# Antibody Fv design against a HicB-like antitoxin

The target was a HicB-like antitoxin domain-containing protein from the Patescibacteria group, possibly a single domain of it.

Target sequence: MSKNVEYRIEYEIDKETAQVTATVPELNHVSSFGDSFAEAESNVKEAALGYLEMLAKTQHEVPKPAFQTEGTYLKLFIPKIA

Starting Fv: VH: QVQLQESGPGLVKPSETLSLTCTVSGGPVIAPLVLWGWIRQPPGKGLEWIGSIDRLGITDYNPSLKSRVTISVDTSKNQFSLKMNSMTAADTAVYYCARMSLSNDEGETIRLYYVFDYWGQGTLVTVSS VL: QSALTQPPSVSGAPGQRVAISCTGSSANIGGGSFVHWYQQLPRTAPKLLIYGTSSRASGVPDRFSGSQSGTSASLVITGLQPEDEADYFCQSLDYSLSAEVFGTGTKVTVL

Predicted structure:
Amino acid sequence: MSKNVEYRIEYEIDKETAQVTATVPELNHVSSFGDSFAEAESNVKEAALGYLEMLAKTQHEVPKPAFQTEGTYLKLFIPKIA
Amino acid sequence: QVQLQESGPGLVKPSETLSLTCTVSGGPVIAPLVLWGWIRQPPGKGLEWIGSIDRLGITDYNPSLKSRVTISVDTSKNQFSLKMNSMTAADTAVYYCARMSLSNDEGETIRLYYVFDYWGQGTLVTVSS
Amino acid sequence: QSALTQPPSVSGAPGQRVAISCTGSSANIGGGSFVHWYQQLPRTAPKLLIYGTSSRASGVPDRFSGSQSGTSASLVITGLQPEDEADYFCQSLDYSLSAEVFGTGTKVTVL
């Protein structure tokens, strides 16, 4: 079954360079950065997908979001076998 | 719809290198959430996984074949390839390329796995002098 | 030596039930790896039949079902039809080898 999973994303901005760092704590703190929130989000999405691909190769459990809390969430789509 | 087609020589001399190519159509070979694999089947026998490659170029090989196998991707031609050195008569088989697609199972936890969902038609490779 | 073990053959009359076992080890099925099943009709490529142990691939009739327990899995065909005559292979991930492993294959004969 195709599935959307959502994980909390945390942002950090370097006040001197304005570079944005995005982190997904629940996915082993995968992180990436960009010159904007959108770029950082796009880049951390790619990092998160890579982490999920690694877990799939070894059939390890994927963390479920622990709680529904306020904040910004990264949505990842896991397709169904056609 | 993704389709796969094997191509390469059907006859290889002993000690020579097998070189096969799989052409992917209906989707890019550089794609997330998929692996590209090679499997072989000696005539009248079972299936043996050879190896796979992901979108990052990371390969996994059957330990029994690893020392003589290389899998690679050519993005410009939308292909992935198999090279197998030091061929012997025991390597005579039908060779298949296949796509592995990521799927999931949700129970108490979420489990991800890859499964072979598309196969090429196969190509017979005979190792003979 | 990393194959999953299947019976070489099983047979049944049309309408009967047949079951195909697939036995592994603690390094694969017994460690919780899912089991997938492929149907190979004569002189054709394998085709995905069952994935994730019990999910049917698109277009697969509900008379095919799969299950898993302990170190083994089973494919059951009810209401056996002449077109079910084929070779059937199970497949799973082996954690210790980091390798995909196939079963030895079972020829289903419809009498």
């Amino acid at each position: 079954m195709s599935k959307n999973v959502e994980y909390r994303i945390e942002y950090e901005i370097d006040k001197e360079t304005a570079q944005v760092t995005a982190t997904v704590p629940e996915l082993n703190h995968v992180s990436s950065f960009g010159d904007s929130f959108a770029e950082a989000e796009s880049n951390v999405k790619e990092a998160a997908l890579g982490y999920l691909e690694m877990l799939a190769k070894t059939q390890h459990e994927v963390p479920k979001p622990a709680f529904q809390t306020e904040g910004t969430y990264l949505k990842l789509f896991i397709p169904k076998i056609a | 719809q993704v389709q796969l087609q094997e191509s390469g020589p059907g006859l290889v001399k002993p000690s020579e290198t097998l070189s096969l190519t799989c052409t992917v159509s209906g989707g890019p070979v550089i794609a997330p959430l998929v692996l590209w694999g090679w499997i072989r089947q000696p005539p009248g026998k079972g299936l043996e996984w050879i190896g796979s490659i992901d979108r990052l170029g990371i390969t996994d090989y059957n330990p029994s074949l690893k020392s003589r196998v290389t899998i690679s991707v050519d993005t410009s031609k939308n292909q992935f390839s198999l090279k197998m050195n030091s061929m012997t008569a025991a390597d005579t088989a039908v060779y298949y390329c296949a796509r592995m697609s990521l799927s999931n199972d949700e129970g108490e936890t979420i489990r991800l796995y890859y499964v072979f969902d598309y196969w090429g038609q196969g190509t017979l490779v005979t190792v003979s002098s | 030596q990393s194959a999953l073990t299947q019976p070489p053959s099983v047979s049944g009359a049309p309408g009967q039930r047949v079951a195909i076992s697939c036995t592994g080890s603690s390094a694969n099925i017994g460690g919780g790896s899912f089991v997938h099943w492929y149907q190979q009709l004569p002189r054709t490529a394998p085709k995905l039949l069952i994935y994730g142990t019990s999910s049917r691939a698109s277009g697969v009739p509900d008379r095919f079902s799969g299950s898993q327990s302990g170190t083994s899995a089973s494919l059951v065909i009810t209401g056996l039809q002449p077109e079910d005559e084929a070779d059937y292979f199970c497949q799973s991930l082996d954690y210790s080898l980091s390798a995909e492993v196939f079963g030895t294959g079972t020829k289903v004969t419809v009498l």

All structures and effects reported here are predictions of a structural model, plausible but never checked by experiment. Binder residues carry H: or L: for the heavy or light chain, and target residues have no prefix. Numbering is sequential along each chain.

The starting design laid its long CDR-H3 against the target helix around L52 and A56 and along the following loop, where H:I110 paired backbone to backbone with V62. CDR-H2 supplied salt bridges, from H:D54 and H:D60 to K57 and from H:R55 to E46 and E53. Both chains gathered around Q59, and both touched I81 near the target's C-terminus.

## Round 1

The replacement H:S101A removed the hydroxyl from a CDR-H3 serine that only grazed I81. The predicted effect was neutral, and the starting design remained the incumbent. Alanine grazed I81 too, suggesting that the hydroxyl had contributed little.

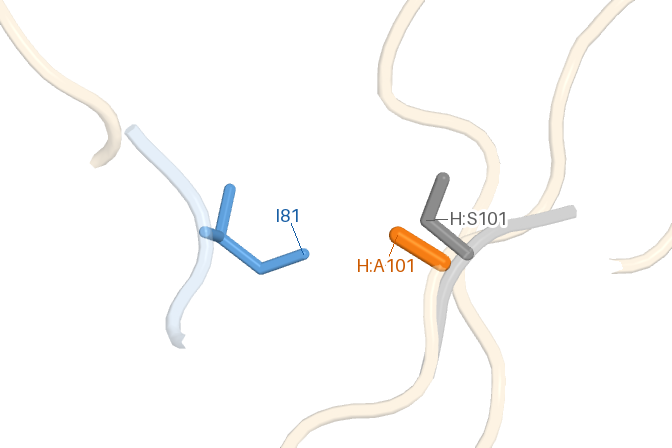
H:S101A beside I81, with the old side chain in gray, the new one in orange and the target in blue. Here and below, any dashes link polar atoms that lie close in one sampled model; the description keeps to bonds found in a majority of the models.

## Round 2

H:L112N was paired with L:S33P. The CDR-H3 leucine had nestled against L52, A56 and V62, while the CDR-L1 serine brushed Q59. Together they had a strongly negative predicted effect and were discarded.

The Fv adopted a different pose, with H:N112 against V30 and hydrogen-bonded to the S31 backbone, and L:P33 without lasting target contact. A polar amide probably suited the original hydrophobic patch poorly, though the proline may have shared the blame.

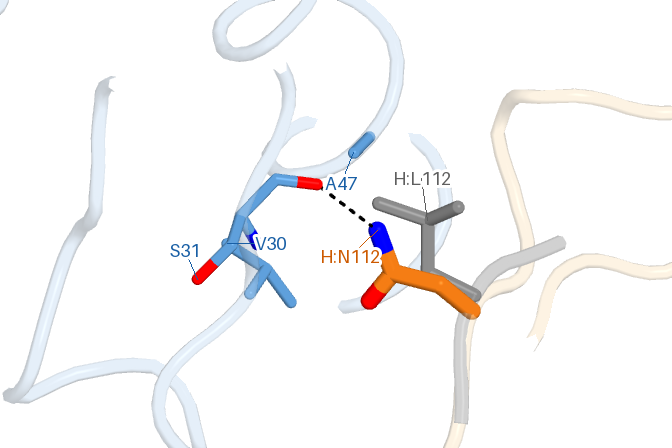
H:L112N with V30, S31 and A47, the old binder superimposed on the new pose.

## Round 3

Two CDR-H3 leucines changed, through H:L102F and H:L112S. The first had touched A56, and the second L52, A56 and V62. The predicted effect was negative by a wide margin, so the incumbent stayed.

The variant could not be placed reliably, leaving no new contacts to interpret. Lost hydrophobic packing at H:112 and crowding at H:102 were both possible causes.

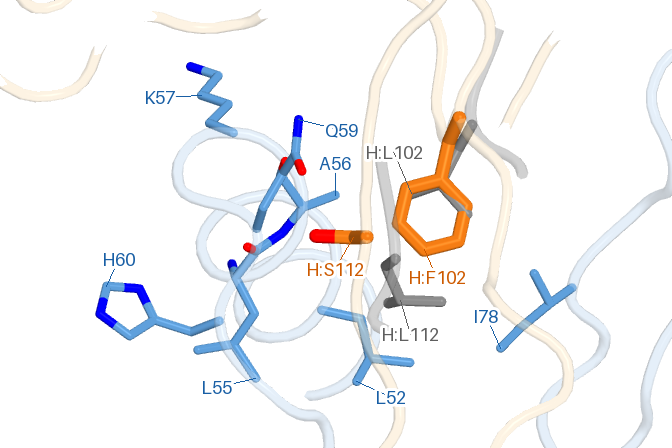
H:L112S and H:L102F overlaid on the earlier design's pose, near L52, L55, A56 and I78.

## Round 4

H:L112S, again replacing the leucine on L52, A56 and V62, came with H:P32R in CDR-H1, where proline had lightly touched E53. This pair was negative in its predicted effect and was not kept.

The pose changed: H:R32 formed a salt bridge with E12, and H:S112 paired with the S31 backbone. All three variants with a polar residue at H:112 had now lost the original pose, which suggested that a hydrophobic side chain there anchored the loop.

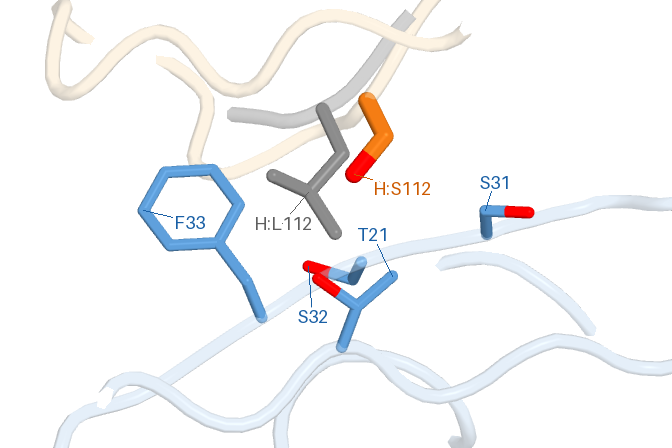
H:L112S with T21, S31, S32 and F33, the old binder superimposed on the new pose.

## Round 5

H:Y113V put a small branched side chain in place of the CDR-H3 tyrosine lying against Q59. The predicted effect was negative, and tyrosine was retained.

Valine still reached Q59, but the H:D60 salt bridge to K57 and the packing of H:T109 against E61 disappeared. The tyrosine may have helped position its neighbours as well as covering Q59.

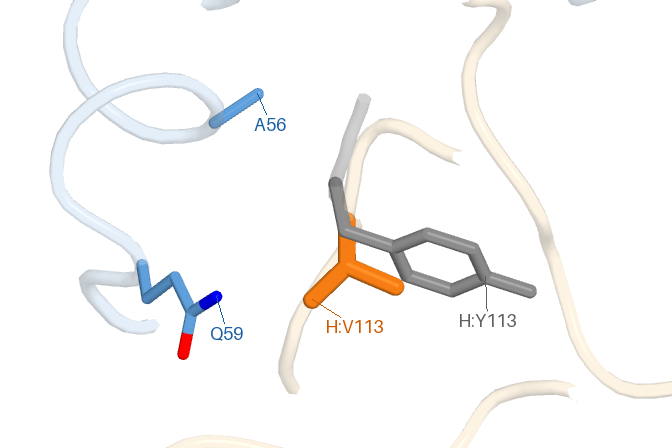
H:Y113V beside A56 and Q59.

## Round 6

H:L102M and H:N104T were made together in CDR-H3. The leucine had rested on A56, and the asparagine had touched I78 and hydrogen-bonded to the M1 backbone. With a positive predicted effect, this variant became the incumbent.

H:M102 spanned E53 and A56, while H:T104 gave up the hydrogen bond and lay against K3 and I78. The flexible methionine plausibly followed the helix surface more closely, but neither replacement was tested alone.

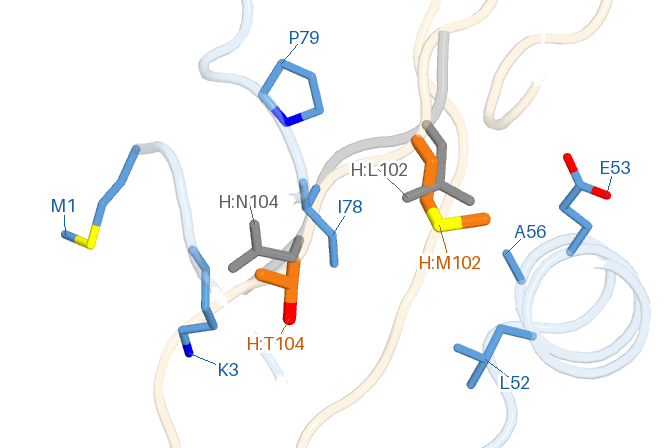
H:L102M and H:N104T among M1, K3, E53, A56 and I78.

## Round 7

H:Y113S and the CDR-L1 replacement L:G32E both bordered Q59, which the tyrosine had leaned on and the glycine had skimmed. Their predicted effect was negative, leaving the round 6 design in place.

Serine still touched Q59, the glutamate found no stable partner, and H:I110 lost contact with K64 and P65. As with valine, a small residue at H:113 may have supported the loop less well, although the added charge could also have mattered.

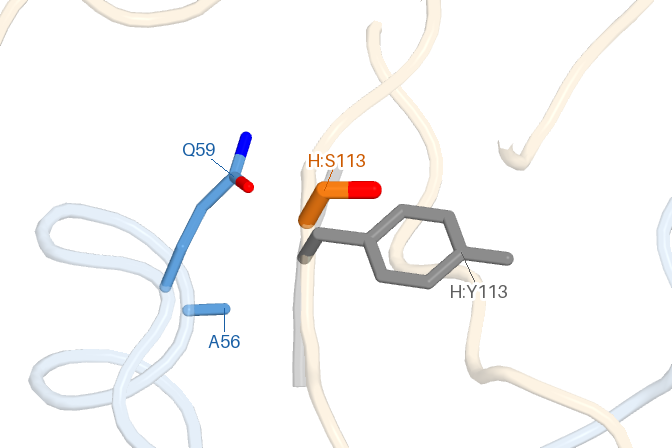
H:Y113S beside A56 and Q59.

## Round 8

H:D54Q neutralized a CDR-H2 aspartate that had bridged to K57, and H:Y113F removed the hydroxyl from the ring on Q59. The pair gave a negative predicted effect and was dropped.

Phenylalanine preserved the Q59 contact, but glutamine scarcely reached K57. The missing salt bridge was the likeliest cause, though a role for the tyrosine hydroxyl could not be excluded.

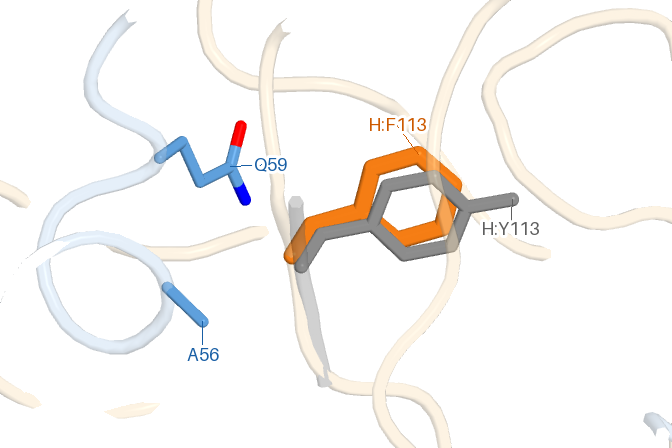
H:Y113F beside A56 and Q59.

## Round 9

H:L112W and H:V115F introduced two aromatic rings into CDR-H3. The leucine had contacted L52, A56 and V62, and the valine I81. A large negative predicted effect followed, and neither was carried forward.

Tryptophan kept the leucine's partners and added I78, and phenylalanine stayed on I81. However, H:M102 came away from E53 and A56, and H:S103 from I81. The extra bulk seemed to displace neighbouring residues, so hydrophobicity alone was probably not enough.

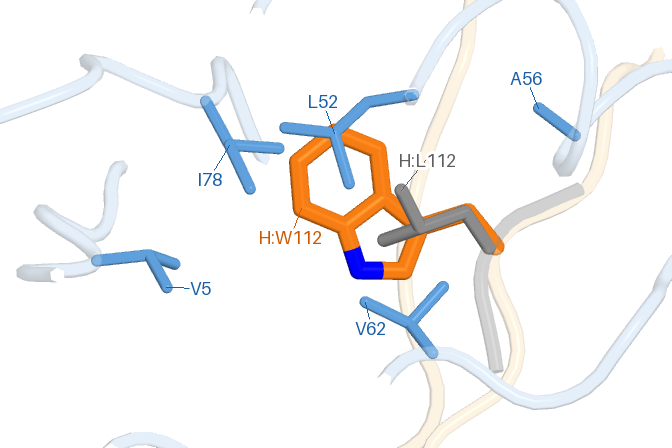
H:L112W among V5, L52, A56, V62 and I78.

## Round 10

H:L33F enlarged a CDR-H1 leucine that, in the incumbent, touched L49 and hydrogen-bonded to E53 through its backbone. The predicted effect was negligible, so the incumbent was unchanged.

The ring kept both interactions and also reached P79. Gains elsewhere, such as H:M102 against P79, may have been offset by losses such as H:T104 against K3.

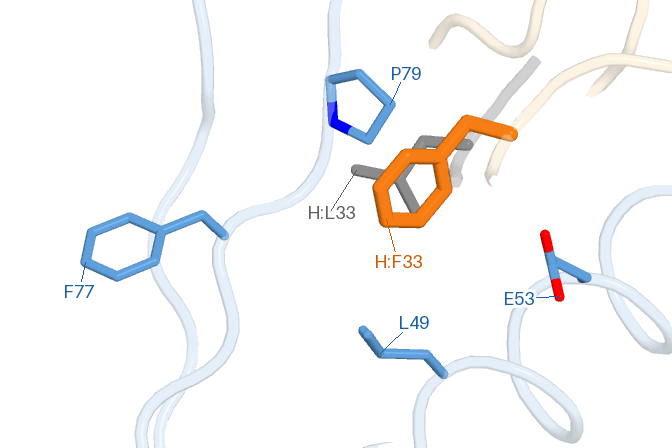
H:L33F with L49, E53, F77 and P79.

## Round 11

H:S103L in CDR-H3 was combined with the framework replacement L:Y51L. Both old residues had lain against I81, and the tyrosine also hydrogen-bonded to the M1 backbone. The predicted effect came out negative, and both were set aside.

H:L103 spread over P79, K80 and I81, while L:L51 retained I81 but could not make the hydrogen bond. H:I110 also lost K64 and P65. Removing two hydroxyls may have cost more than the added packing returned, but the two contributions could not be separated.

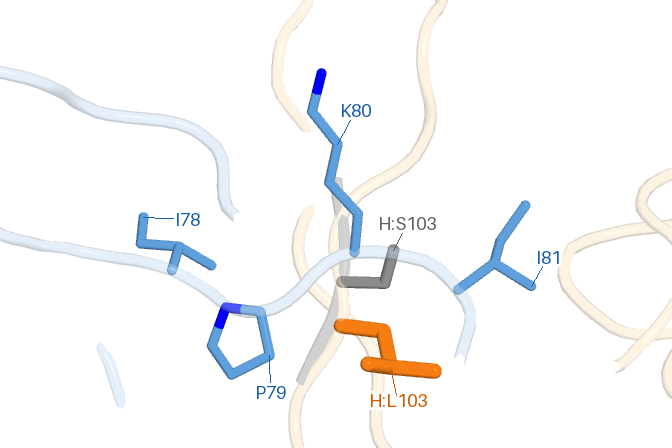
H:S103L alongside I78, P79, K80 and I81.

## Round 12

H:L33F was tried again, now with H:L112V. H:L33 had contacted L49 and E53, and H:L112 the patch of L52, A56 and V62. The predicted effect was positive, and both replacements entered the incumbent.

H:F33 again added P79. H:V112 held all three of the leucine's partners, gained L55 and formed a backbone-to-backbone hydrogen bond with H60. Since H:L33F alone had been neutral, the gain pointed to valine, at least in this pairing. Its compact, β-branched side chain probably let the loop settle closer while keeping the contact hydrophobic.

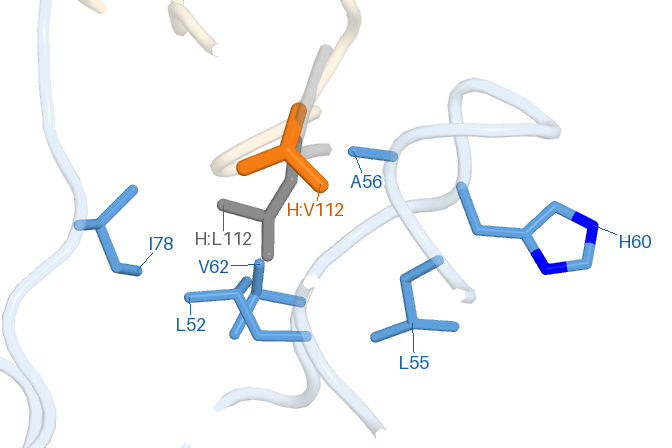
H:L112V among L52, L55, A56, H60 and V62.

## Round 13

H:Y114E placed a carboxylate where a CDR-H3 tyrosine had covered A56 and K57. Its predicted effect was sharply negative, and it was rejected.

Glutamate made only marginal contact with either residue and formed no salt bridge with K57, which also lost its bridge to H:D60. With two aspartates already nearby, the lysine apparently gained more from a ring along its aliphatic stem than from a third acid.

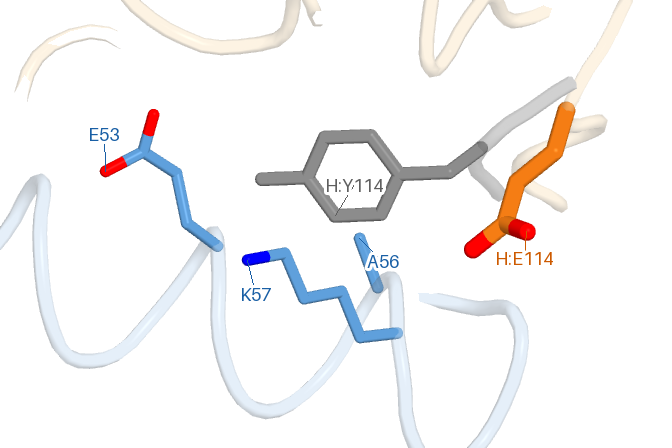
H:Y114E near E53, A56 and K57.

## Round 14

H:F33H exchanged one ring for another at the position touching L49 and P79, with its backbone bonded to E53. The replacement had a positive predicted effect and was adopted into the incumbent.

Histidine preserved those interactions and added F77, with no changes elsewhere. The smaller, more polar ring may have fitted between the helix and the F77 strand better than leucine or phenylalanine.

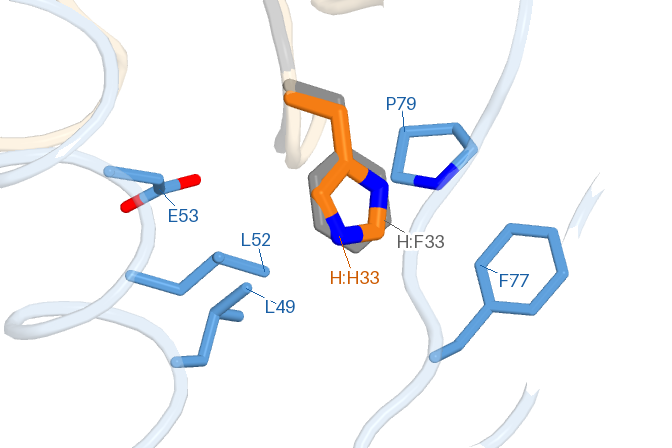
H:F33H with L49, L52, E53, F77 and P79.

## Round 15

H:R111K conserved the charge of a CDR-H3 arginine that had lain along E61 and hydrogen-bonded to the Q59 backbone. The predicted effect was negative, so arginine stayed.

Lysine lost the hydrogen bond and merely brushed H60 and E61. The reach and hydrogen-bonding capacity of the flat guanidinium group seemed to matter beyond its charge.

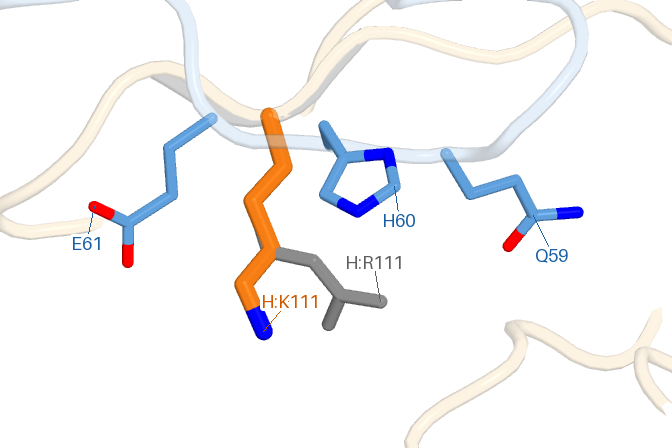
H:R111K beside Q59, H60 and E61.

## Round 16

H:M102L restored the starting leucine, alongside L:Y95F in CDR-L3. The methionine had by now contacted L52, E53, A56 and P79, whereas the tyrosine only skimmed T58 and Q59. The predicted effect was large and negative, and the incumbent stood.

Leucine kept only P79, and the H:R55 bridge to E46 and the H:H33 contact with F77 were lost. L:F95 settled against T58 and Q59. These changes suggested that losing methionine's reach across the helix was the main cost, although that replacement was not isolated.

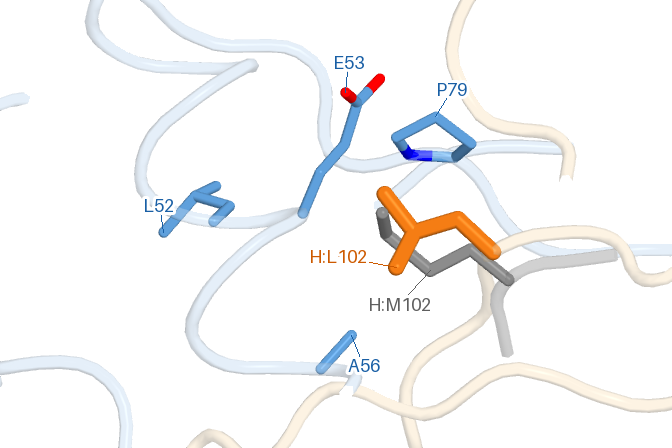
H:M102L with L52, E53, A56 and P79.

## Round 17

H:R111E and L:L93D introduced two acids. The arginine had engaged E61 and the Q59 backbone, and the CDR-L3 leucine had rested on T58 and Q59. Their combined predicted effect was strongly negative, and neither was kept.

No dependable pose emerged. Repulsion from E61 and the cost of burying an aspartate in place of leucine were both plausible explanations.

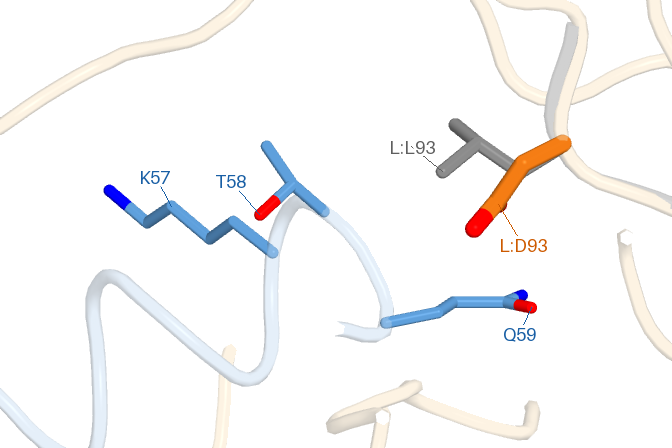
L:L93D overlaid on the earlier design's pose, near K57, T58 and Q59.

## The final design

The round 14 design was the best overall, carrying H:L33H, H:L102M, H:N104T and H:L112V. Their combined predicted effect relative to the start was strongly positive, and the interface was modelled with confidence.

Final Fv: VH: QVQLQESGPGLVKPSETLSLTCTVSGGPVIAPHVLWGWIRQPPGKGLEWIGSIDRLGITDYNPSLKSRVTISVDTSKNQFSLKMNSMTAADTAVYYCARMSMSTDEGETIRVYYVFDYWGQGTLVTVSS VL: QSALTQPPSVSGAPGQRVAISCTGSSANIGGGSFVHWYQQLPRTAPKLLIYGTSSRASGVPDRFSGSQSGTSASLVITGLQPEDEADYFCQSLDYSLSAEVFGTGTKVTVL

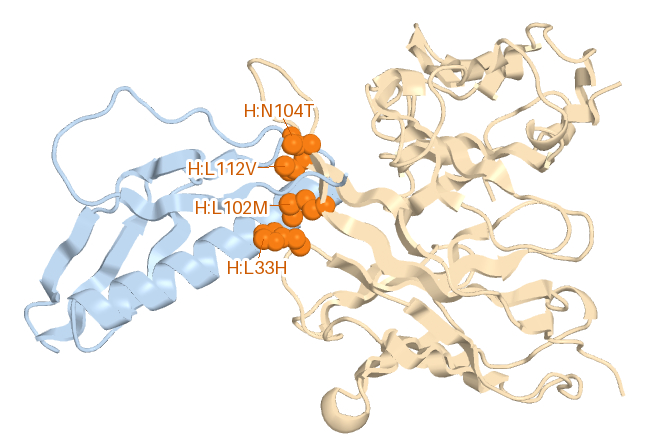
The whole final complex, with the target in pale blue, the binder in pale orange and side chains that differ from the start as orange spheres.

## What this target wants from a binder

The predictions favored a CDR-H3 fitted closely to the hydrophobic patch of L52, L55, A56 and V62. H:112 did best with a compact nonpolar side chain, valine, and the leading designs had flexible methionine at H:102, accompanied by threonine at H:104. Histidine was preferred at H:33, against L49, F77 and P79.

Around that core, the predictions favored tyrosine at H:113 against Q59, tyrosine at H:114 over A56 and K57, and arginine at H:111 to reach the Q59 backbone. The best design also retained the salt bridges of H:D54 and H:D60 to K57 and of H:R55 to E46 and E53, with L:L93 on T58 and Q59 and L:Y51 on I81.

Single replacements argued against valine at H:113, an acid at H:114 and even lysine at H:111. Paired replacements argued, less directly, against polar or very bulky residues at H:112, neutralizing H:D54, adding acids around Q59 and E61, and putting new hydrophobic bulk beside I81. Extra packing at one position tended not to help the predicted binding when neighbouring residues lost their own contacts.